Mutating a minibinder against an ATP-binding cassette domain-containing protein

The target is an ATP-binding cassette domain-containing protein from Heyndrickxia sporothermodurans.

Target sequence: MLLRDHLGFIFQNYALIDNVSVNENLEIALKHKKMNKIQKNHVISQALKEVGLIDYGIKKVHTLSGEEQQRIAIARLFLKDPSIILADEPTGSLDIENRDIIVSLFQKLHERGKTIIMVTHDKDLTKFFSRTIKL

Starting binder sequence: EIYVLLLPKEPLSPEELKEIVESFEEYAEDRNPEESRLLVKVLNAIYEFLKNNYGNEEVIKIIKKLIEEFEQ

Here is the predicted structure of the unmutated complex.
Amino acid sequence: MLLRDHLGFIFQNYALIDNVSVNENLEIALKHKKMNKIQKNHVISQALKEVGLIDYGIKKVHTLSGEEQQRIAIARLFLKDPSIILADEPTGSLDIENRDIIVSLFQKLHERGKTIIMVTHDKDLTKFFSRTIKL
Amino acid sequence: EIYVLLLPKEPLSPEELKEIVESFEEYAEDRNPEESRLLVKVLNAIYEFLKNNYGNEEVIKIIKKLIEEFEQ
């Protein structure tokens, strides 16, 4: 197993391919997995369900809001299944309502046994985490 | 102001921080610059927490080495 499989990264810029579908973006996370097409479709559907975007698979990424695109980026983390998730300003372009939704998805990953480490300028997010270190 | 926020698997302890640092140490060498910059920010935060609370010399040495490697 490659050591980089232990770390999952998420950034403010989503790192999605705009002109292809949500399904096509998520299949990239499964590229090196030994799965047939039926198995891939199943885990992609489940990951989309986890982030509240069931049935979004055929949509092209450029048609989605920034919040929806960040949910897709988080769905990739459900598929990669890293043990430690490192997030750099993952809500920096979102309004407060959408920010809180995205934070709740990170909390869901934490409930699944993941360590979440987030770097941000947003002091209001400290209330959602168990430890804050100010640099 | 930059905040590093943590939701660890266990109550935060020197042992958990050591495991996190060791995971960074094991990370593949060919990471991109954006990942390296994030890892440095996190390592600095862990260093400050350990320095002020527990004083674990072994982990601190590893952190300093990794920061140097990730910064070039």
């Amino acid at each position: 197993m490659l050591l980089r499989d232990h770390l999952g990264f998420i950034f403010q810029n989503y790192a999605l391919i705009d002109n292809v579908s949500v399904n096509e973006n998520l299949e990239i996370a499964l590229k090196h997995k030994k799965m047939n097409k039926i198995q891939k479709n199943h885990v992609i559907s489940q990951a989309l369900k986890e982030v509240g975007l069931i049935d979004y698979g055929i949509k092209k990424v450029h048609t989605l809001s920034g919040e929806e695109q960040q949910r897709i980026a988080i769905a990739r983390l459900f598929l990669k299944d890293p043990s430690i998730i490192l997030a750099d300003e993952p809500t920096g372009s979102l309004d407060i309502e959408n920010r809180d939704i995205i934070v709740s998805l990170f909390q869901k990953l934490h409930e699944r046994g993941k360590t979440i480490i987030m770097v941000t300028h947003d002091k209001d997010l400290t209330k959602f985490f168990s430890r804050t270190i100010k640099l | 102001e930059i905040y590093v926020l943590l939701l660890p698997k266990e109550p935060l302890s020197p042992e958990e921080l050591k495991e996190i640092v060791e995971s960074f140490e094991e990370y593949a060498e060919d990471r991109n610059p954006e990942e390296s910059r994030l890892l440095v920010k996190v390592l600095n935060a862990i260093y400050e927490f350990l320095k002020n609370n527990y004083g674990n010399e072994e982990v601190i040495k590893i952190i300093k080495k990794l920061i140097e490697e990730f910064e070039q």

All structures here are computer models, and every effect on binding is predicted from them rather than measured.

The starting binder serves as the reference, and the first variant puts tryptophan in place of its Val4 and isoleucine in place of Leu5. Both sit in the binder's strand, which pairs with target strands on either side. Val4 touches target Leu135, while Leu5 rests against target Thr120, Leu125, Thr126, Phe129 and Thr132. Computed binding goes down sharply. No reliable bound arrangement emerges, so crowding by the large indole or a poor fit of isoleucine's branch is only a guess.

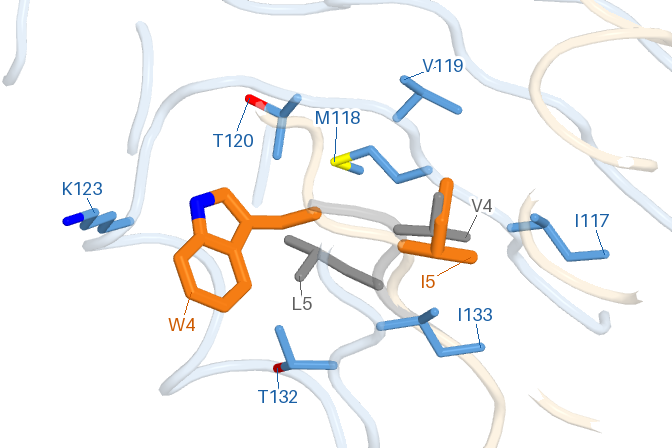
Tryptophan at 4 and isoleucine at 5 near target Val119, Thr120 and Ile133, with old side chains gray, new ones orange and target residues blue. Each close-up shows one of several predicted models, with close polar atoms joined by dashes; some don't hold up in repeat predictions, and the text doesn't count them.

Next come tryptophan in place of Glu1, tyrosine in place of Leu7 and glutamine in place of Ala28. Glu1 forms a salt bridge with target Lys134, the binder's Leu7 lies against target His110, Ile116 and Phe129, and Ala28 has no consistent partner. This variant scores far below the reference. The model cannot place it with confidence, leaving no contacts to show which mutation is responsible.

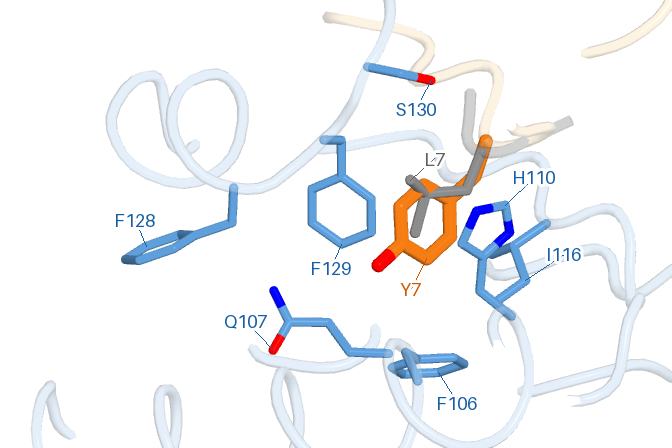
Tyrosine in place of binder Leu7, near target His110, Ile116 and Phe129.

In the binder's second helix, tyrosine goes in place of Leu38, tryptophan in place of Val42 and phenylalanine in place of Asn44. Leu38 covers target Phe9, Phe11, Leu86, Ala87, Asp88 and Val119, Val42 meets target Ile117, and Asn44 grazes target Leu135. The result is a steep drop in computed binding. The docking is again uncertain, possibly because so much aromatic bulk keeps the helix from lying against the target's sheet.

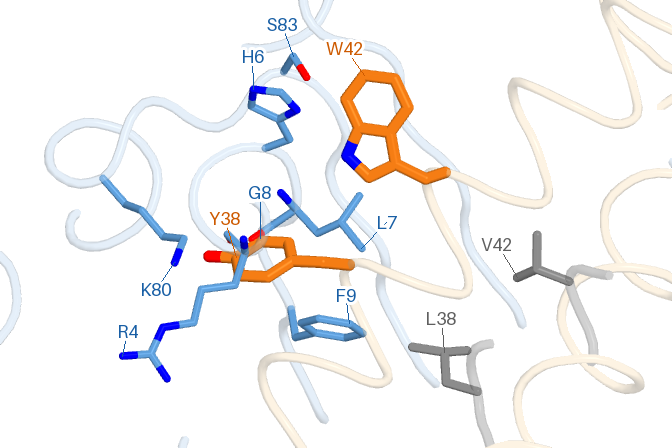
Tyrosine at 38 and tryptophan at 42, laid onto the earlier design's pose near target Leu7, Gly8 and Phe9.

Another variant has glutamine in place of Lys9, a loop residue touching target Gly113, and leucine in place of Phe49, which contacts target Arg131 and Ile133 from the second helix. It scores above the reference. Gln9 hydrogen-bonds to target His110 and to the backbone of His110 and Lys114, while Leu49 keeps the phenylalanine's partners. An amide can both donate and accept hydrogen bonds, which may suit this exposed backbone, though the two mutations are not separated. Both carry forward into the new reference.

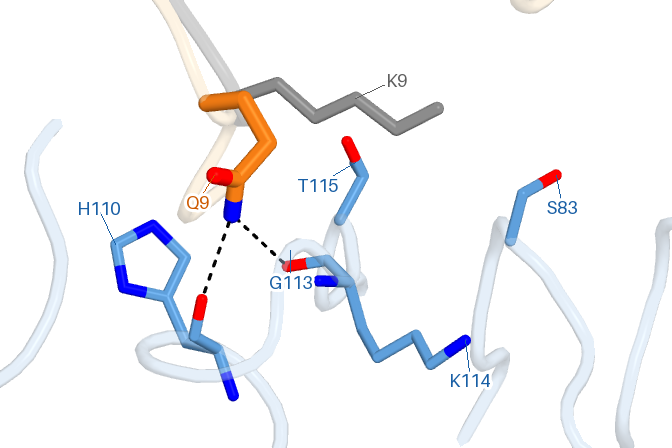
Glutamine in place of Lys9, near target His110, Gly113 and Lys114.

On that background, phenylalanine goes in place of Leu6 and isoleucine in place of Ser23. Leu6, in the strand, touches target Ile117, Arg131 and Ile133, whereas Ser23, in the first helix, only skims the target. Computed binding goes down. Ile23 reaches target His6 and Leu7, but Phe6 misses target Ile133 and Gln9 loses its bond to the target's His110 backbone. Those losses may outweigh the added packing.

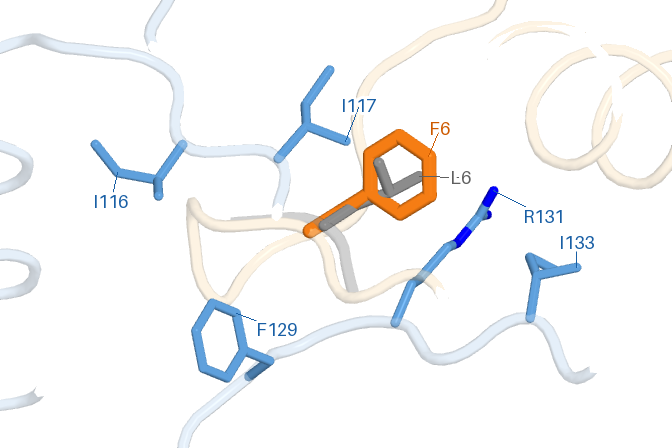
Phenylalanine in place of Leu6, near target Ile117, Arg131 and Ile133.

Isoleucine in place of Ser23 is then combined with glutamine in place of Ile2 and lysine in place of Leu5. Ile2 lies against target His121 and Leu135, and Leu5 occupies the site around target Leu125 and Phe129. The combination scores below the reference. Gln2 hydrogen-bonds to target Glu89 and Lys5 to target Thr126 and Thr132, but Gln9 loses its bonds to target His110. Putting a charge in a largely nonpolar site probably costs more than the new bonds repay.

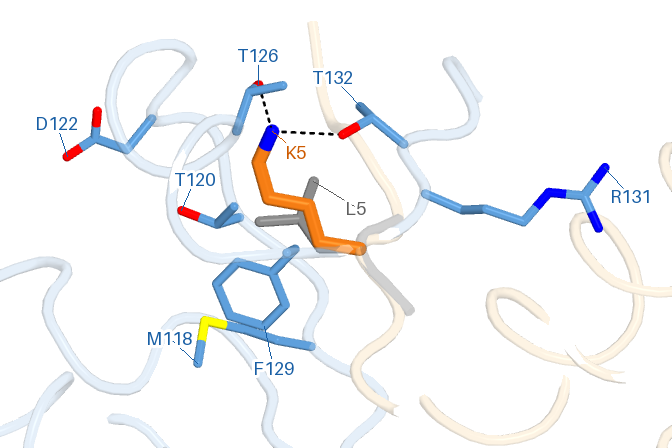
Lysine in place of Leu5, near target Thr126, Phe129 and Thr132.

Glutamine in place of Ile2 and lysine in place of Leu5 are also tried with Ser23 unchanged, removing the same nonpolar side chains. Here computed binding goes down a long way. Lys5 now bonds to the backbone of target Asp122. Since the previous variant differs only by Ile23, that residue appears to cushion the loss, perhaps through its contact with target His6 and Leu7.

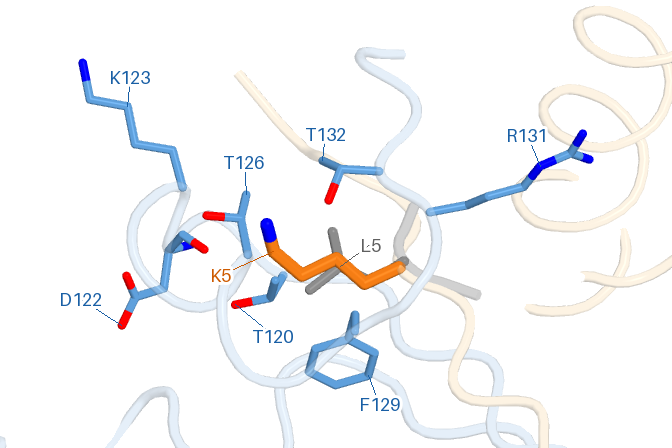
Lysine in place of Leu5, near target Thr120, Asp122 and Phe129.

The strand next receives glutamine in place of Val4, which in this reference touches target Val119 and Leu135, and tyrosine in place of Leu5, the neighbor of target Leu125 and Phe129. This pair scores far below the reference. Tyr5 keeps leucine's partners and bonds to the target's Asp122 backbone, while Gln4 retains the backbone pairing but loses valine's packing. A polar amide is plausibly a poor match for those aliphatic side chains, although the tyrosine may share the blame.

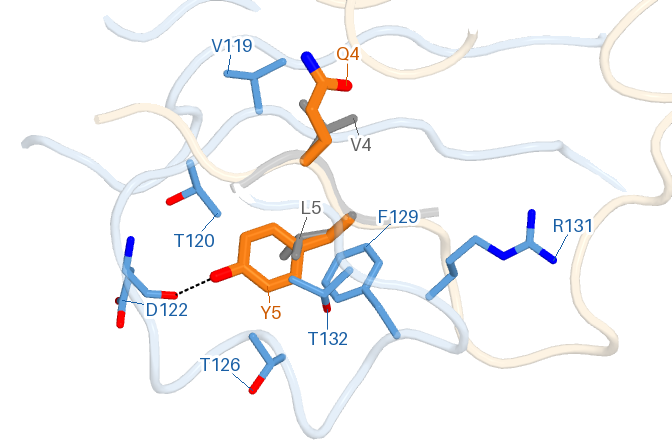
Glutamine at 4 and tyrosine at 5, near target Val119, Asp122 and Phe129.

Now take serine in place of Glu1, phenylalanine in place of Leu6 and glutamate in place of Pro8. Glu1 pairs with target Lys134, Leu6 touches target Ile117, Arg131 and Ile133, and the backbone of Pro8 bonds to target His110. Computed binding goes up. Glu8 forms a salt bridge with target Arg131 and hydrogen-bonds to target Ser130. Ser1 still touches the lysine, without a charge pair, and Phe6 packs only against target Ile117. The acid beside the arginine is an attractive explanation, but it is not isolated here. All three mutations join the reference.

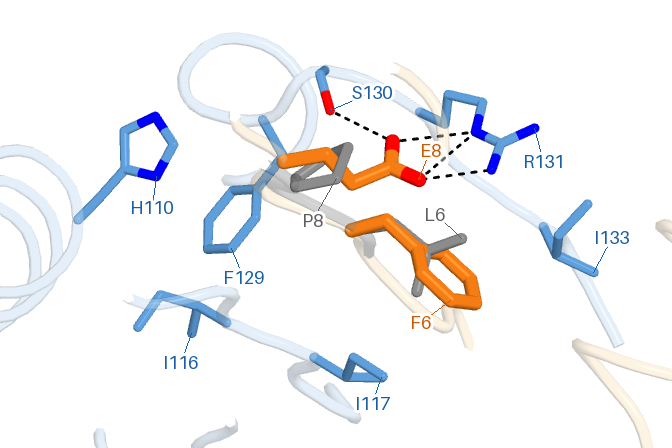
Phenylalanine at 6 and glutamate at 8, near target Ile117, Ser130 and Arg131.

The following variant uses arginine in place of Glu16, a first-helix residue just brushing target Leu3, and aspartate in place of Leu49, which lies against target Arg131 and Ile133. It scores below the reference. Arg16 bonds to target Thr115 and Asp49 pairs with Arg131, while Glu8 loses that salt bridge and its side-chain bond to target Ser130. The two acids may be competing for one arginine.

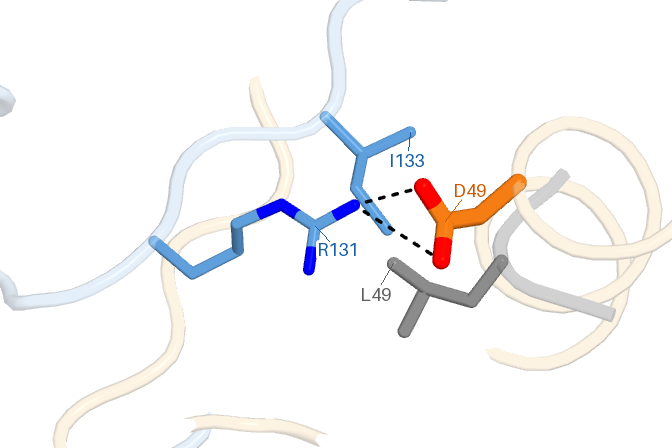
Aspartate in place of Leu49, near target Arg131 and Ile133.

Glutamine in place of Leu49 is tried alongside glutamate in place of Tyr3 and isoleucine in place of the lightly engaged Ser23. Tyr3 spreads from the strand across target His121, Lys123, Thr132 and Lys134. Computed binding goes down. Gln49 keeps leucine's partners and Ile23 adds packing, but Glu3 loses target His121 and makes no salt bridge with either lysine. The broad ring may serve this surface better than a negative charge does.

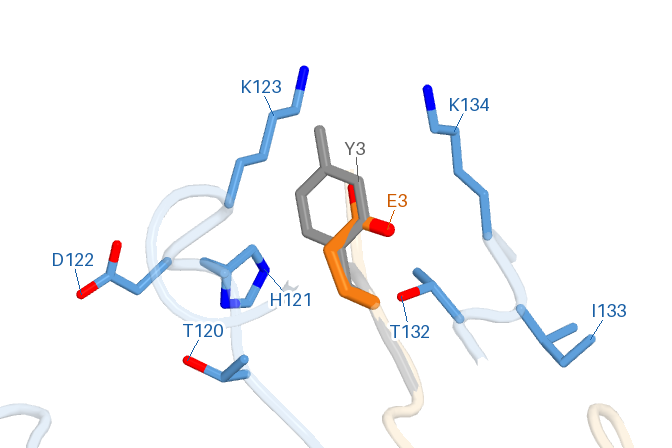
Glutamate in place of Tyr3, near target His121, Lys123 and Lys134.

Methionine in place of the binder's Leu7 comes with tyrosine in place of Leu12 and isoleucine in place of Tyr27. Leu7 now touches target Gln107, His110, Ile116 and Phe129, loop residue Leu12 makes little contact, and Tyr27 covers target Leu7 and Phe9 from the first helix. The variant scores below the reference. Met7 and Ile27 retain the old partners and Tyr12 bonds to target Thr115, so the contacts do not explain the decline.

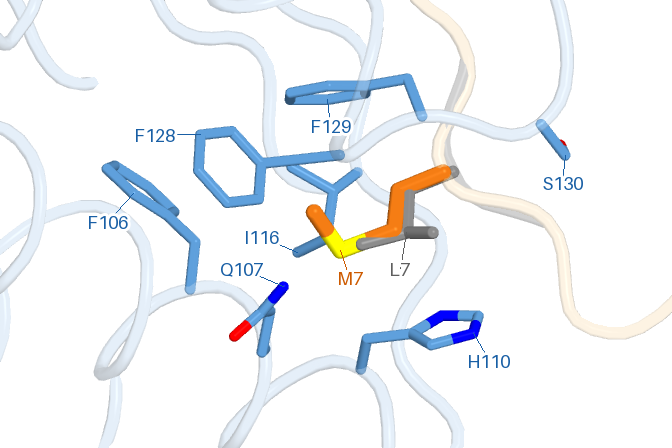
Methionine in place of binder Leu7, near target Gln107, His110, Ile116 and Phe129.

With aspartate in place of Ser1, beside target Lys134, and alanine in place of Leu39, which touches target Phe9 from the second helix, computed binding goes down. Asp1 restores a salt bridge to the lysine, but Ala39 no longer reaches the target. An exposed charge pair at a chain end may be worth less than the lost nonpolar contact.

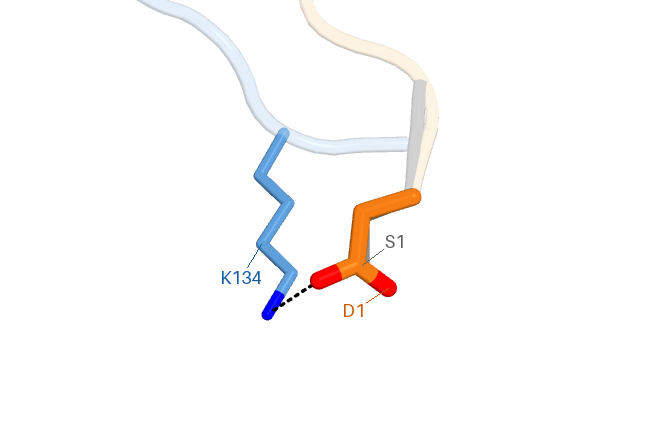
Aspartate in place of Ser1, near target Lys134.

Another pairing is glutamine in place of Glu8, the partner of target Ser130 and Arg131, and asparagine in place of Ser23, at the fringe of the interface. This scores below the reference. Asn23 gains contact with target His6, Leu7 and Ile84, but Gln8 loses the salt bridge and hydrogen bonds. Because glutamine is close to glutamate in shape, the missing charge is the likely cause.

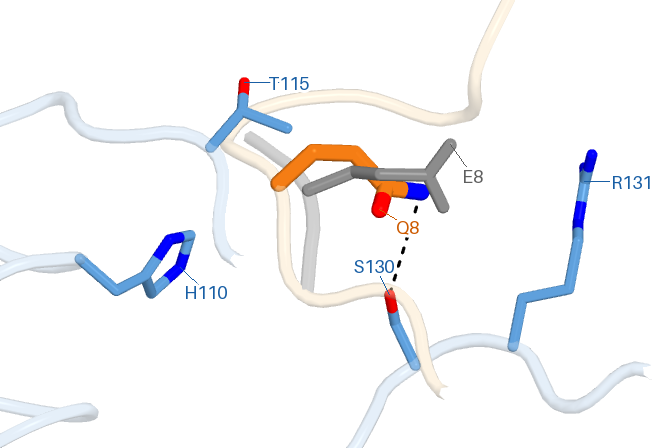
Glutamine in place of Glu8, near target Ser130 and Arg131.

Tyrosine then goes in place of Val4, next to target Val119 and Leu135, and leucine in place of Glu35, which touches target Phe9 from the second helix. Computed binding goes down. Tyr4 adds target Ile133 and Leu35 adds target Phe11, yet the binder's Leu38 loses target Phe9 and Ala87, and Ile2 stops packing against target Leu135. The new side chains may be displacing well-seated neighbors.

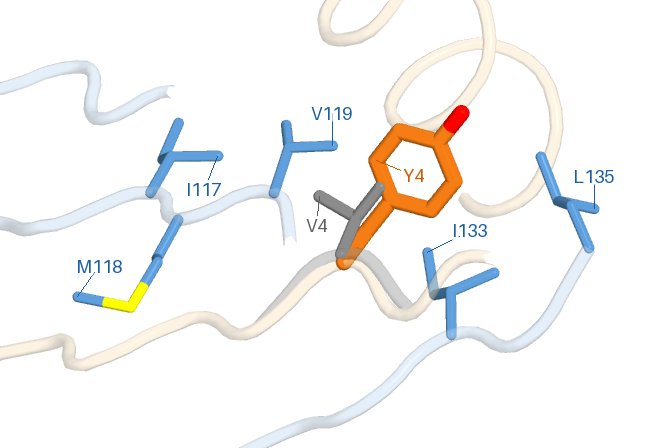
Tyrosine in place of Val4, near target Val119, Ile133 and Leu135.

The next variant has isoleucine in place of Phe6, which rests on target Ile117, plus serine in place of Glu35 and valine in place of Leu39, both neighbors of target Phe9. It scores far below the reference. All three keep those partners, but bonds from positions 6 and 8 to target Ser130 are lost, as is packing by Val4 and Leu38 on target Val119 and Phe11 respectively. The interface may loosen overall, with no single mutation clearly responsible.

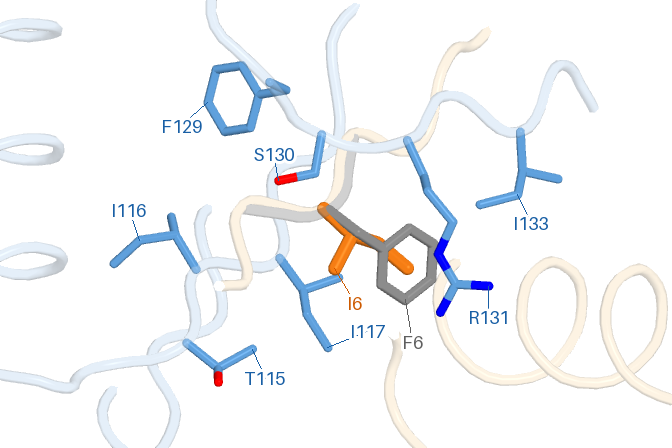
Isoleucine in place of Phe6, near target Ile117, Ser130 and Ile133.

Alanine in place of both Ser1 and Ser23 is combined with lysine in place of Glu48. Ser1 touches target Lys134, Ser23 hardly touches anything, and Glu48 meets target Ile133 from the second helix. Computed binding goes down. Ala1 largely lets go of the target, while Lys48 adds target Leu135 and a bond to the Lys134 backbone. Extra positive charge near target Arg131 and Lys134 could be unfavorable, though the contacts give no clear answer.

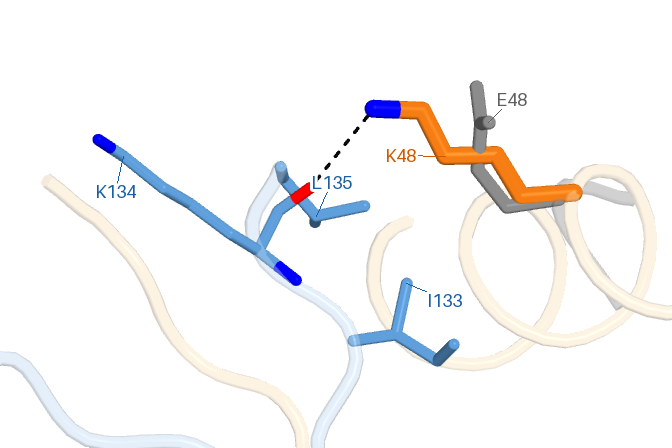
Lysine in place of Glu48, near target Ile133, Lys134 and Leu135.

Lysine in place of Leu5 and isoleucine in place of Ser23 return, now with serine in place of Glu8. This alters the partner of target Leu125 and Phe129, a marginal helix contact, and the partner of target Arg131. The variant scores below the reference. Lys5 bonds to target Thr126 and Ile23 meets target His6 and Leu7, but Ser8 makes almost no contact. Both the lost salt bridge and the charge in a nonpolar site probably contribute.

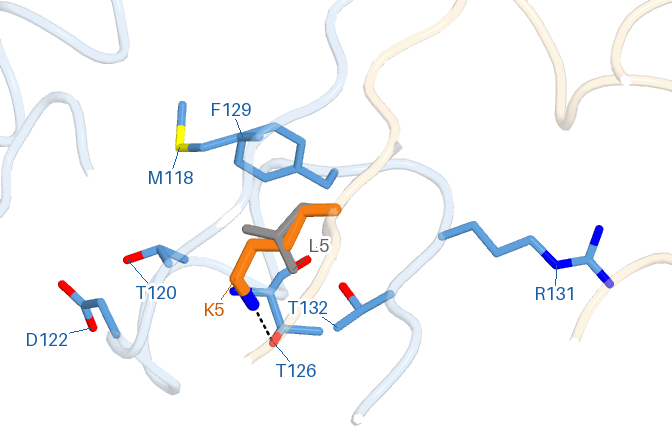
Lysine in place of Leu5, near target Thr120, Thr126 and Phe129.

Leucine in place of Val4, against target Val119 and Leu135, is paired with alanine in place of Glu48, against target Ile133. Computed binding goes down steeply. Leu4 keeps valine's partners, Ala48 scarcely reaches Ile133, and Ile2 loses its packing on target Leu135. Valine's strong preference for strands may matter, but these modest contact changes do not account for so large a drop.

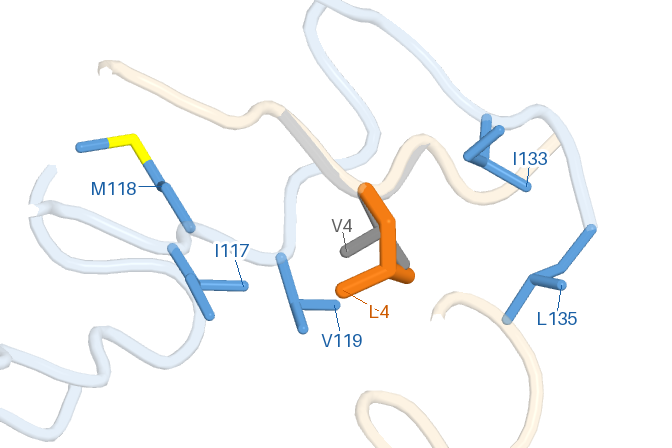
Leucine in place of Val4, near target Val119, Ile133 and Leu135.

The best design overall is therefore the reference carrying Ser1, Phe6, Glu8, Gln9 and Leu49. It scores far above the starting binder, and its interface is predicted with confidence.

Final binder sequence: SIYVLFLEQEPLSPEELKEIVESFEEYAEDRNPEESRLLVKVLNAIYELLKNNYGNEEVIKIIKKLIEEFEQ

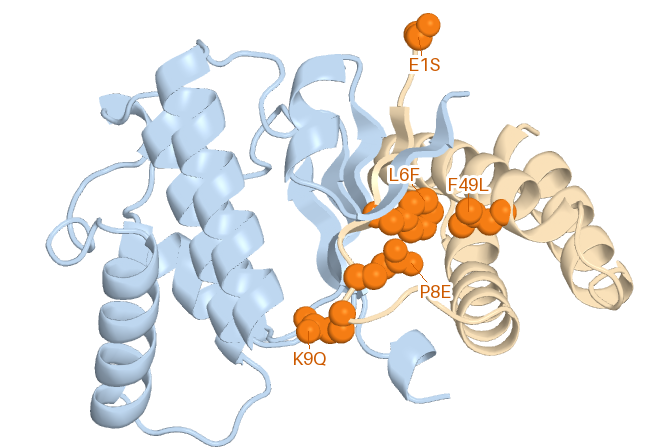
The whole final complex, with the target pale blue, the binder pale orange and side chains that differ from the start as orange spheres.

For this target, the predictions favor a binder strand, residues 3 to 7, that pairs with target residues 116 to 120 on one side and 130 to 133 on the other. Since mutations were always tested in groups, the side-chain preferences are inferences. They point to an aromatic ring at 3, compact valine at 4, leucine at 5 and 7 on either side of target Phe129, and a hydrophobic residue at 6 over target Ile117. In the adjoining loop, the models favor an acid at 8 for target Ser130 and Arg131, and an amide at 9 for target His110.

The binder's helices cover the target's sheet, with Phe24 and Tyr27 against target Leu7, Leu38 and Leu39 against target Phe9, Val42 on target Ile117, and Leu49 on target Ile133. The predictions argue against bulky aromatics at 38 and 42, polar or larger residues at 4, lysine at 5, trimming 39 or 48, neutralizing 8, and adding an acid at 49 that competes for target Arg131. Extra contacts alone often fail to raise computed binding, so preserving the existing packing is the safer choice.